The target is a MIP18 family-like domain-containing protein from Bacteroidota, possibly just one domain of it, and the binder is a nanobody. Every structure here is a computed model, and every stated effect on binding comes from a computational score of the interface, not from an experiment.

Target sequence: MDTEEMKILEMLKKVIDPELMVNIIDLGLVYGATFDAAGRQIDVALTLTSPGCPMGGIIIEDAQQTLESNYPGFNVNINLVWEPAWSIERLSAKGKAELGFS
Starting nanobody: QVQLQESGGGLVEAGGSLRLSCLGSGLFSSLDVVGWFRQAPGKEREFVASINRDGSITNYADSVKGRFTISRDNAKNTVYLQMSSLKPEDTAVYYCAGRRRLIKAVWGQGTQVTVSS

Here is the predicted structure of the unmutated complex.
Amino acid sequence: MDTEEMKILEMLKKVIDPELMVNIIDLGLVYGATFDAAGRQIDVALTLTSPGCPMGGIIIEDAQQTLESNYPGFNVNINLVWEPAWSIERLSAKGKAELGFS
Amino acid sequence: QVQLQESGGGLVEAGGSLRLSCLGSGLFSSLDVVGWFRQAPGKEREFVASINRDGSITNYADSVKGRFTISRDNAKNTVYLQMSSLKPEDTAVYYCAGRRRLIKAVWGQGTQVTVSS
Repeated sequence: MDTEEMKILEMLKKVIDPELMVNIIDLGLVYGATFDAAGRQIDVALTLTSPGCPMGGIIIEDAQQTLESNYPGFNVNINLVWEPAWSIERLSAKGKAELGFS
Repeated sequence: QVQLQESGGGLVEAGGSLRLSCLGSGLFSSLDVVGWFRQAPGKEREFVASINRDGSITNYADSVKGRFTISRDNAKNTVYLQMSSLKPEDTAVYYCAGRRRLIKAVWGQGTQVTVSS
């Protein structure tokens, strides 16, 4: 993962899942990010804790607005993915501590 | 079963400070995450801050970082939100919410904060 992709992941720590009250990076909801400077394109692979999660739209919109405000003129695409399915093993150490799994 | 009750809201001038309290009854210390949300008229409820059980991990909305501090006192079954450098855009009903692991959160009834310009 390159330096700009790491900055994107760091920015996404500002995005909180309002149901769990934990940021989406520590929840392990972001499977990856790509940054295409020449094409002015950012793509993020995002999942949710379940397909029925009522907060999905809020999370997607927050992630999109966060990256758009940091990369003016970029096309930001938040791609909702379901494979592999999210599980509690994807929590970071900090996410596990926050949710009482450690 | 845990019940939450907010207090400490009121009218304050811009630049001022307030401390909100969220008092829990029942097994308050079993809540892994306790947080604050706010809802201004005509707006959606938004996340403000959260704190884990032992207080070692906190999260803040970007709009309140550096101005608000969340803290937790399990001996008193209370979570606090210390608000400073208040702005008119901080005007809202503030709600406390708590959760254990992935179980659906319990919510308080809210306390009004009004910041006058």

Residues are numbered sequentially along each chain. The starting nanobody sits on a largely greasy patch of the target, made by the loop from I16 to M21, a helix carrying K94, E98 and L99, and the end of the chain at G100 and F101. In CDR1, D32 packs on L99 and V33 on M21. In CDR2, the S50 side chain hydrogen-bonds to the backbone of M21, I57 packs on K94 and E98, and N59 reaches I16 and E98. In CDR3, the R99 side chain hydrogen-bonds to the backbone of E19, R101 does the same with G100, and L102 packs on L20 and F101. Framework residues F37 and F47 add aromatic contact around M21, and D62 pairs its charge with K14.

The first candidate is D32→H/S50→R. In the parent, D32 lies against the target's L99, while S50 bonds to the backbone of M21. Predicted affinity falls sharply, and the parent stays. The model finds no dependable placement for this candidate, so there are no new contacts to read, and nothing separates the two replacements.

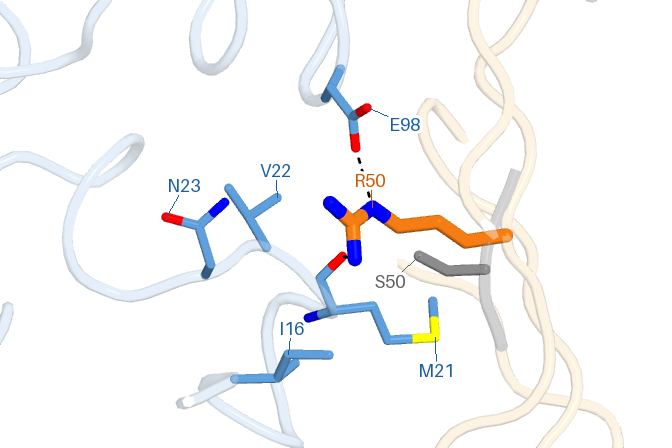
S50→R up close, with the old side chain in gray, the new one in orange, and the target's I16, M21, V22, N23 and E98 in blue. In every panel, a dashed line is a polar contact in that particular model; the text goes by what most predictions agree on, which may be fewer bonds.

Next comes D32→H/R101→K. D32 touches L99, and R101 hydrogen-bonds to the backbone of G100 while packing on F101. The candidate scores below the parent, a plain loss though not a collapse, and is dropped. H32 now packs on both L99 and G100. K101 packs on G100 and F101 and forms a backbone-to-backbone hydrogen bond with L99, but its side chain no longer bonds to G100. That lost bond may matter, though the other contacts look at least as rich.

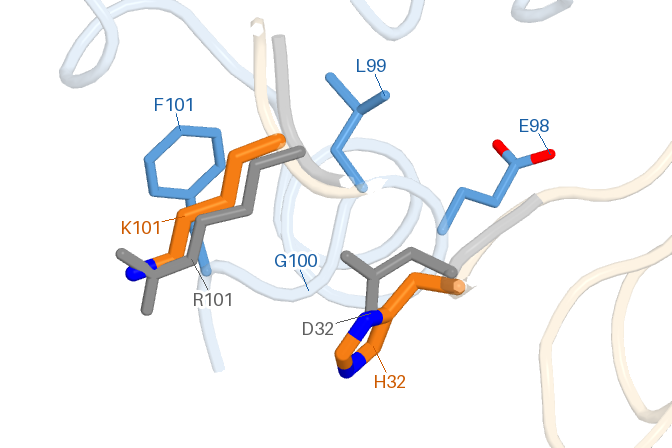
D32→H and R101→K beside the target's E98, L99, G100 and F101.

I57→D is a single replacement in CDR2, where the isoleucine packs on the target's K94 and E98. Predicted binding is greatly reduced, and I57 stays. The modelled complex loses its definition, so the cause must be inferred: aspartate gives up greasy surface and brings a negative charge near E98, which probably outweighs any attraction to K94.

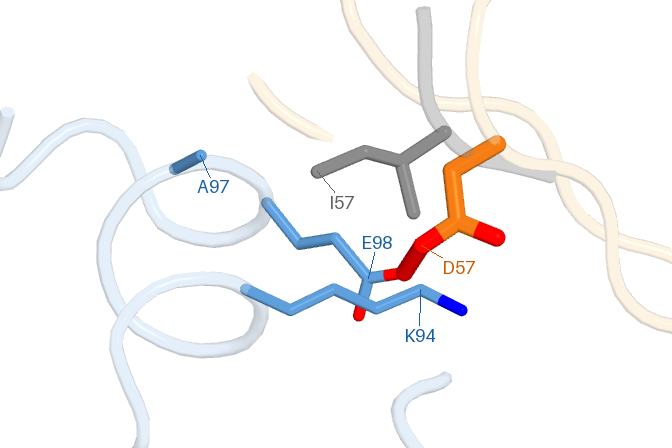
I57→D facing the target's K94, A97 and E98.

V33→R/G35→L changes two CDR1 positions. V33 packs on M21, and G35 only grazes the same residue. The candidate is far inferior by the score, and the parent is kept. No reliable arrangement emerges. A charged arginine against greasy M21 and a bulky leucine in place of glycine are both plausible culprits, and the pair cannot be split.

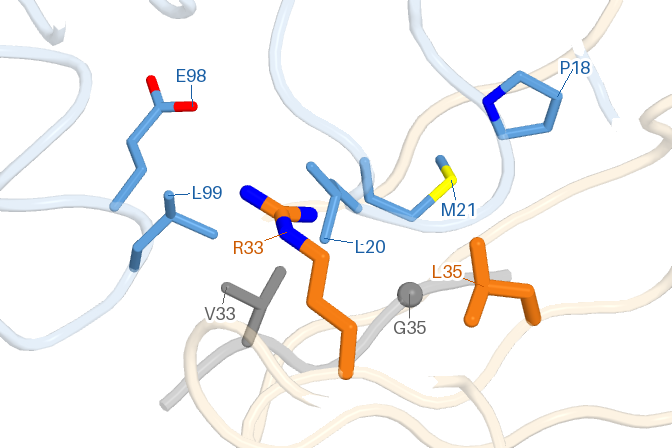
V33→R and G35→L near the target's P18, L20, M21, E98 and L99.

D32→E/L102→M keeps the character of both residues, acidic in CDR1 and greasy in CDR3. D32 packs on L99, and L102 on L20 and F101. Even so, the candidate is predicted to impair binding severely, and neither replacement is carried forward. The model gives no trustworthy contacts, so they do not explain why such mild changes cost so much.

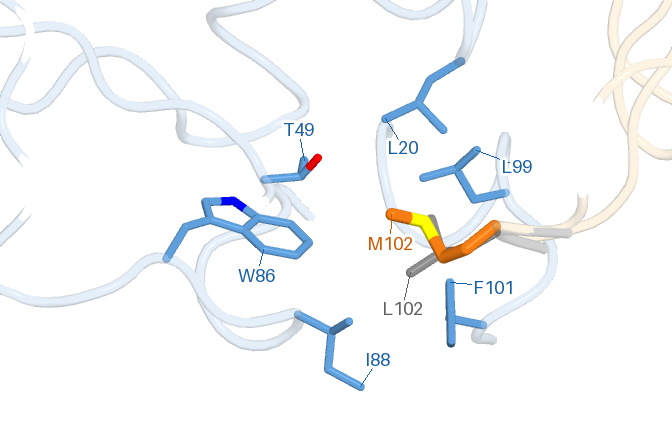
L102→M among the target's L20, T49, W86, I88, L99 and F101.

D32→H/V33→I/S50→R changes three positions. The old residues touch L99, M21 and the backbone of M21, respectively. Predicted affinity rises, and all three replacements enter the parent. H32 packs on L99 and G100, and I33 reaches M21, E98 and L99. R50 keeps a side-chain hydrogen bond to the backbone of M21 and adds a salt bridge with E98, a natural match of opposite charges. Some contacts made by F47, N52 and N59 disappear. The same histidine and arginine did badly beside V33, so I33 makes the difference in this setting, perhaps through its larger greasy surface.

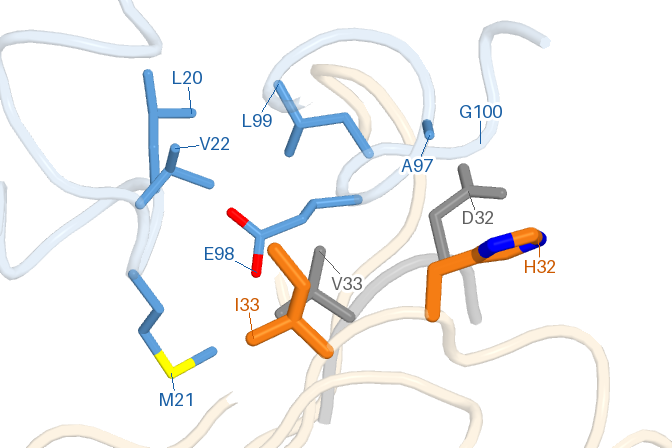
V33→I and D32→H against the target's L20, M21, V22, A97, E98, L99 and G100.

I57→L/R101→S is tried on this new parent. I57 packs on K94 and E98. R101 now has a backbone-to-backbone hydrogen bond with L99, as well as its side-chain bond to the backbone of G100 and its packing on F101. The candidate scores far below the parent and is rejected. Its placement is too uncertain to interpret. Serine is much shorter than arginine and probably gives up reach toward F101, but the leucine may share the blame.

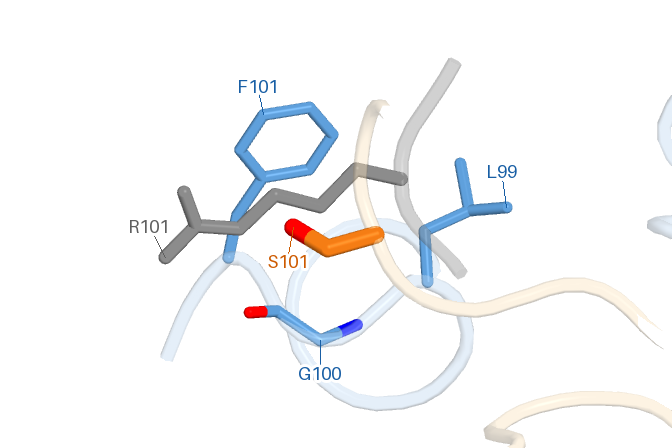
R101→S, laid onto the parent's pose, with the target's L99, G100 and F101.

I33→D/R50→T alters two residues that meet E98. I33 also packs on M21 and L99, and R50 holds its salt bridge with E98 along with its contacts to M21. Predicted binding is drastically reduced, so I33 and R50 remain. No firm contacts can be read for the new residues. The likely reason is charge: threonine cannot form the salt bridge, and aspartate sets an acid near E98.

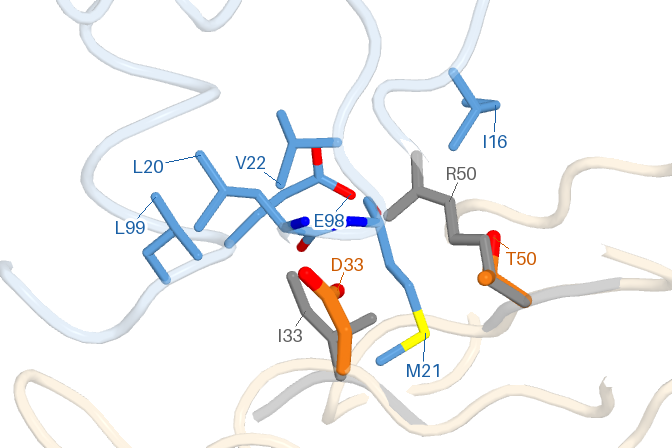
I33→D and R50→T, laid onto the parent's pose, near the target's I16, L20, M21, V22, E98 and L99.

R101→K now appears alone. The arginine bonds to L99 through its backbone and to the backbone of G100 through its side chain, and it packs on F101. The candidate is superior by the score, and K101 joins the parent. It keeps the backbone bond with L99 and packs on G100 and F101, while the side-chain bond to G100 goes. The contacts alone do not show why this trade helps. The same replacement lost earlier alongside H32 in the starting design, so its value seems to depend on its surroundings.

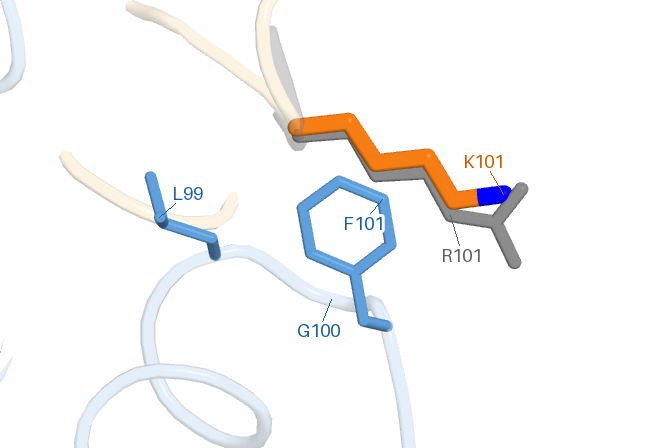
R101→K beside the target's L99, G100 and F101.

G35→A/R99→K follows. G35 barely meets M21, whereas the R99 side chain bonds to the backbone of E19 and packs on L20 and M21. Predicted affinity drops steeply, and the parent is unchanged. The model does not settle on an interface. Lysine preserves the positive charge of R99, so charge alone may not be enough there, but the added bulk of alanine at position 35 could also be at fault.

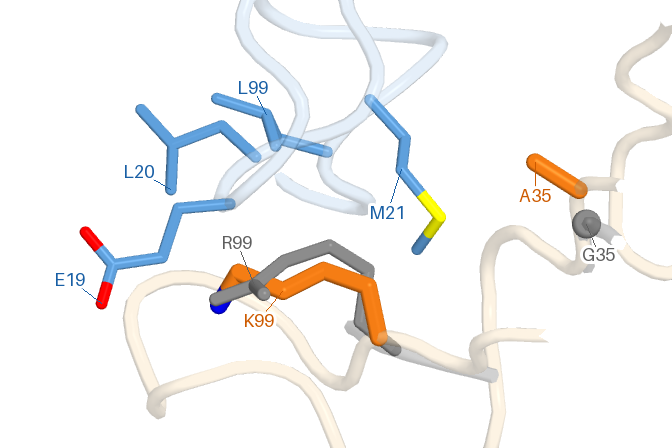
R99→K and G35→A near the target's E19, L20, M21 and L99.

N59→I/R100→W swaps a polar and a charged residue for greasy ones. N59 packs on I16, and R100 just brushes L99. The candidate is far inferior by the score and goes no further. Here the nanobody shifts on the target: I59 has only a faint contact with M21, and W100 finds no lasting partner. H32 trades L99 and G100 for F101, and I33 loses M21. Added greasy surface likely brings little when it finds no partner.

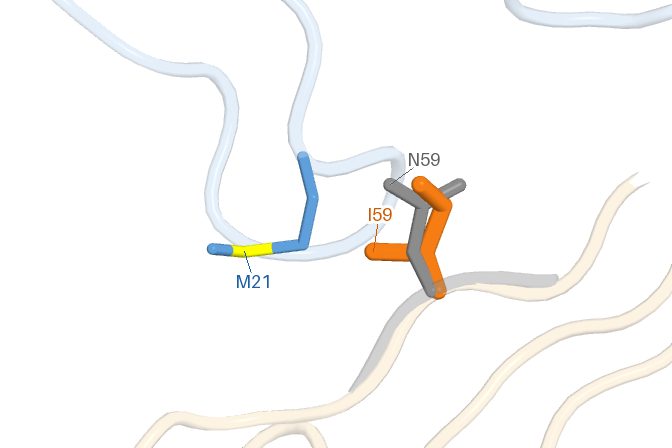
N59→I near the target's M21, with the parent binder laid onto the shifted pose.

I57→L/R100→S/K101→R returns position 101 to arginine. In the parent, I57 packs on E98, R100 skims L99, and K101 bonds to the L99 backbone through its own backbone while packing on G100 and F101. The candidate is predicted to impair binding badly, and none of the three is kept. Without a dependable model, the contacts offer no explanation, and the loss cannot be pinned on any one replacement.

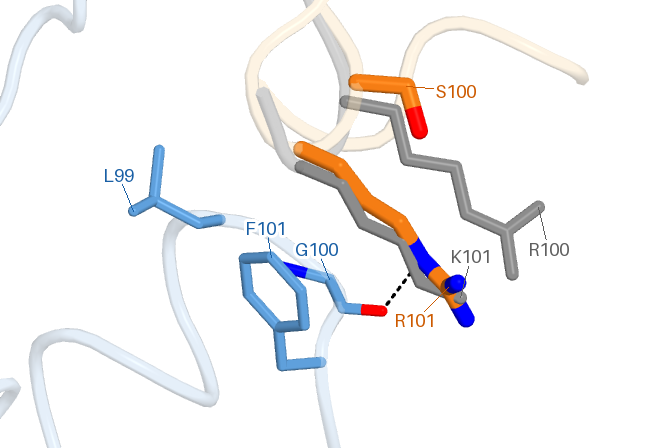
K101→R and R100→S near the target's L99, G100 and F101.

I33→F/N59→S/G98→L touches three positions. I33 packs on M21, E98 and L99, N59 packs on I16, and G98 has no steady contact with the target. Predicted binding is much reduced, and the parent stands. No clear interface is modelled. Phenylalanine is greasy but larger than isoleucine, and leucine is far larger than glycine, so crowding is a reasonable guess.

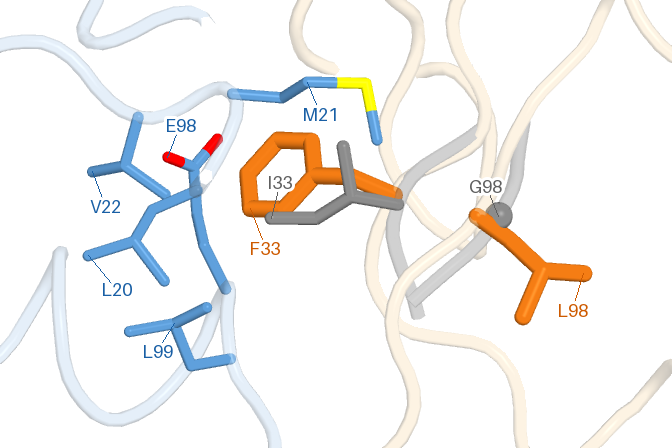
I33→F and G98→L, laid onto the parent's pose, with the target's L20, M21, V22, E98 and L99.

R99→S/R100→Y changes neighbors in CDR3. R99 bonds to the backbone of E19 and packs on L20 and M21, while R100 hardly meets L99. The candidate scores far below the parent and is set aside. S99 still packs on L20 and M21, and its side chain bonds to the backbone of L20 instead of E19. Y100 adds little. Elsewhere, I33 loses L99, I57 loses E98 and N59 loses I16, a broad loosening that may explain the result better than either new residue does.

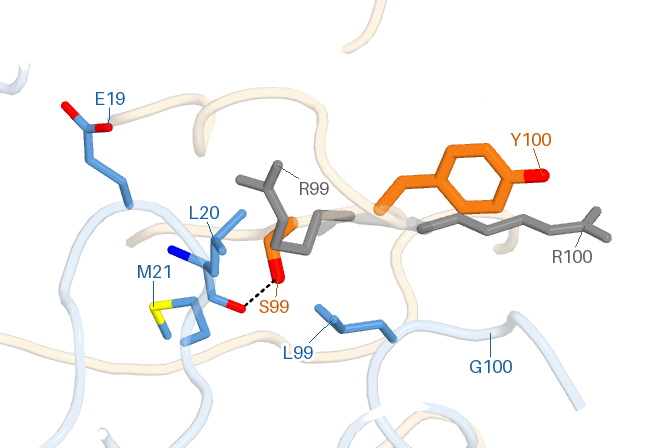
R99→S and R100→Y near the target's E19, L20, M21, L99 and G100.

N52→Y is a lone CDR2 replacement at a residue that only lightly meets E98. Predicted affinity falls heavily, and N52 is retained. The model offers no reliable position for the tyrosine. Since nothing else changed, the replacement itself is responsible, and its much larger side chain probably does not fit.

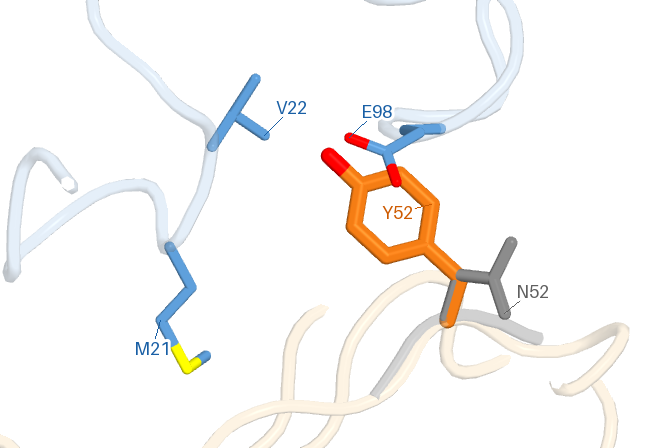
N52→Y, laid onto the parent's pose, beside the target's M21, V22 and E98.

R100→S/I103→E pairs a residue that scarcely touches L99 with one that has no steady contact with the target. The candidate is predicted to improve binding, and both replacements are carried forward. The S100 side chain now hydrogen-bonds to the backbone of L99, and L102 gains packing on I88. E103 still touches nothing steadily. The small polar serine may suit this spot, but the two effects were not separated.

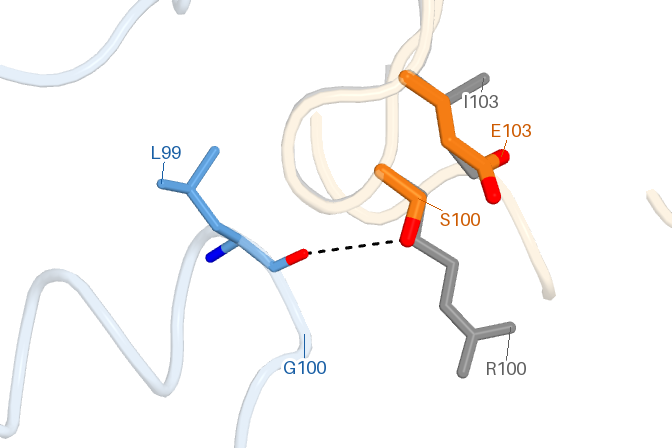
R100→S and I103→E near the target's L99 and G100.

H32→Y/R99→M is set against that parent. H32 packs on L99 and G100, and R99 bonds to the backbone of E19 while packing on L20 and M21. The candidate is far inferior by the score, and the parent survives. No trustworthy arrangement appears. Methionine can still offer greasy contact but lacks arginine's charge and hydrogen-bonding ability, a likely cost, though tyrosine may contribute.

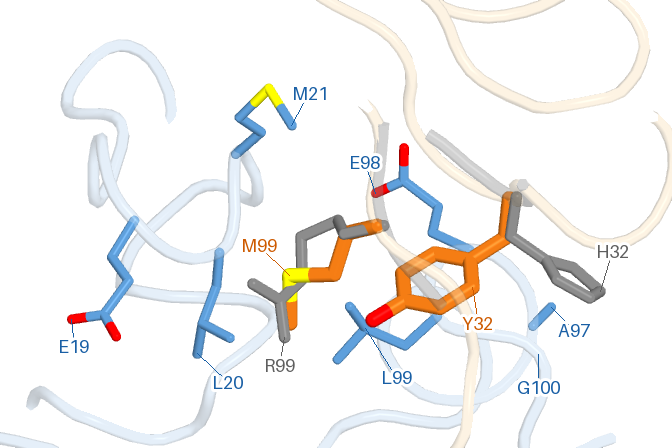
R99→M and H32→Y, laid onto the parent's pose, near the target's E19, L20, M21, A97, E98, L99 and G100.

The best design overall is therefore the parent that survives this comparison. It carries D32→H/V33→I/S50→R/R100→S/R101→K/I103→E, and its predicted binding is far better than that of the starting nanobody.

Final nanobody: QVQLQESGGGLVEAGGSLRLSCLGSGLFSSLHIVGWFRQAPGKEREFVARINRDGSITNYADSVKGRFTISRDNAKNTVYLQMSSLKPEDTAVYYCAGRSKLEKAVWGQGTQVTVSS

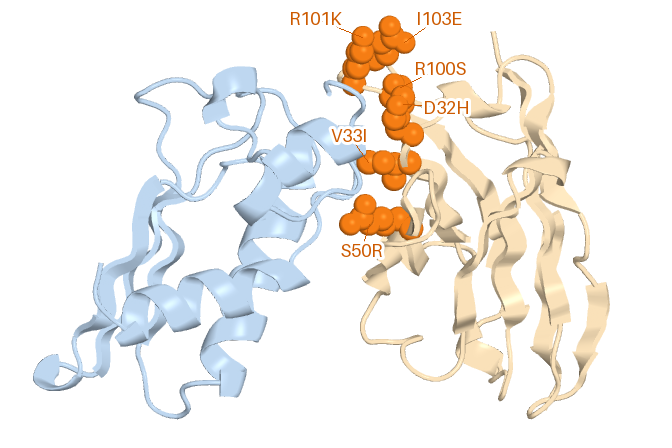
The whole final complex, with the target in pale blue, the nanobody in pale orange, and the side chains that differ from the start shown as orange spheres.

What does this target want from a binder? The predictions favor a greasy core around M21, L99 and F101, framed by a few well-placed polar groups. At position 33, isoleucine does best: arginine, aspartate and phenylalanine all came with large losses, though always with partners. At position 50, arginine pairs with the target's E98, but it paid off only once I33 was present. Position 57 favors isoleucine; aspartate fails on its own, and leucine fails in company.

In CDR3, R99 looks hard to replace. Lysine, serine and methionine all accompany steep predicted losses, although each arrived with another change. Position 100 seems to favor a small polar residue that can bond to the backbone of L99, and position 101 a long, positively charged one, with lysine preferred in the improved setting. L102 supplies greasy contact to L20, I88 and F101. Histidine at position 32 covers L99 and G100, but its own contribution was never isolated.

The predictions advise against an acid near E98 and against bulk at N52. They also urge caution with larger residues at G35 and G98, where the evidence is mixed with other changes. One loose end remains: the binder's K65 sits near the target's K14, two like charges that no candidate addressed.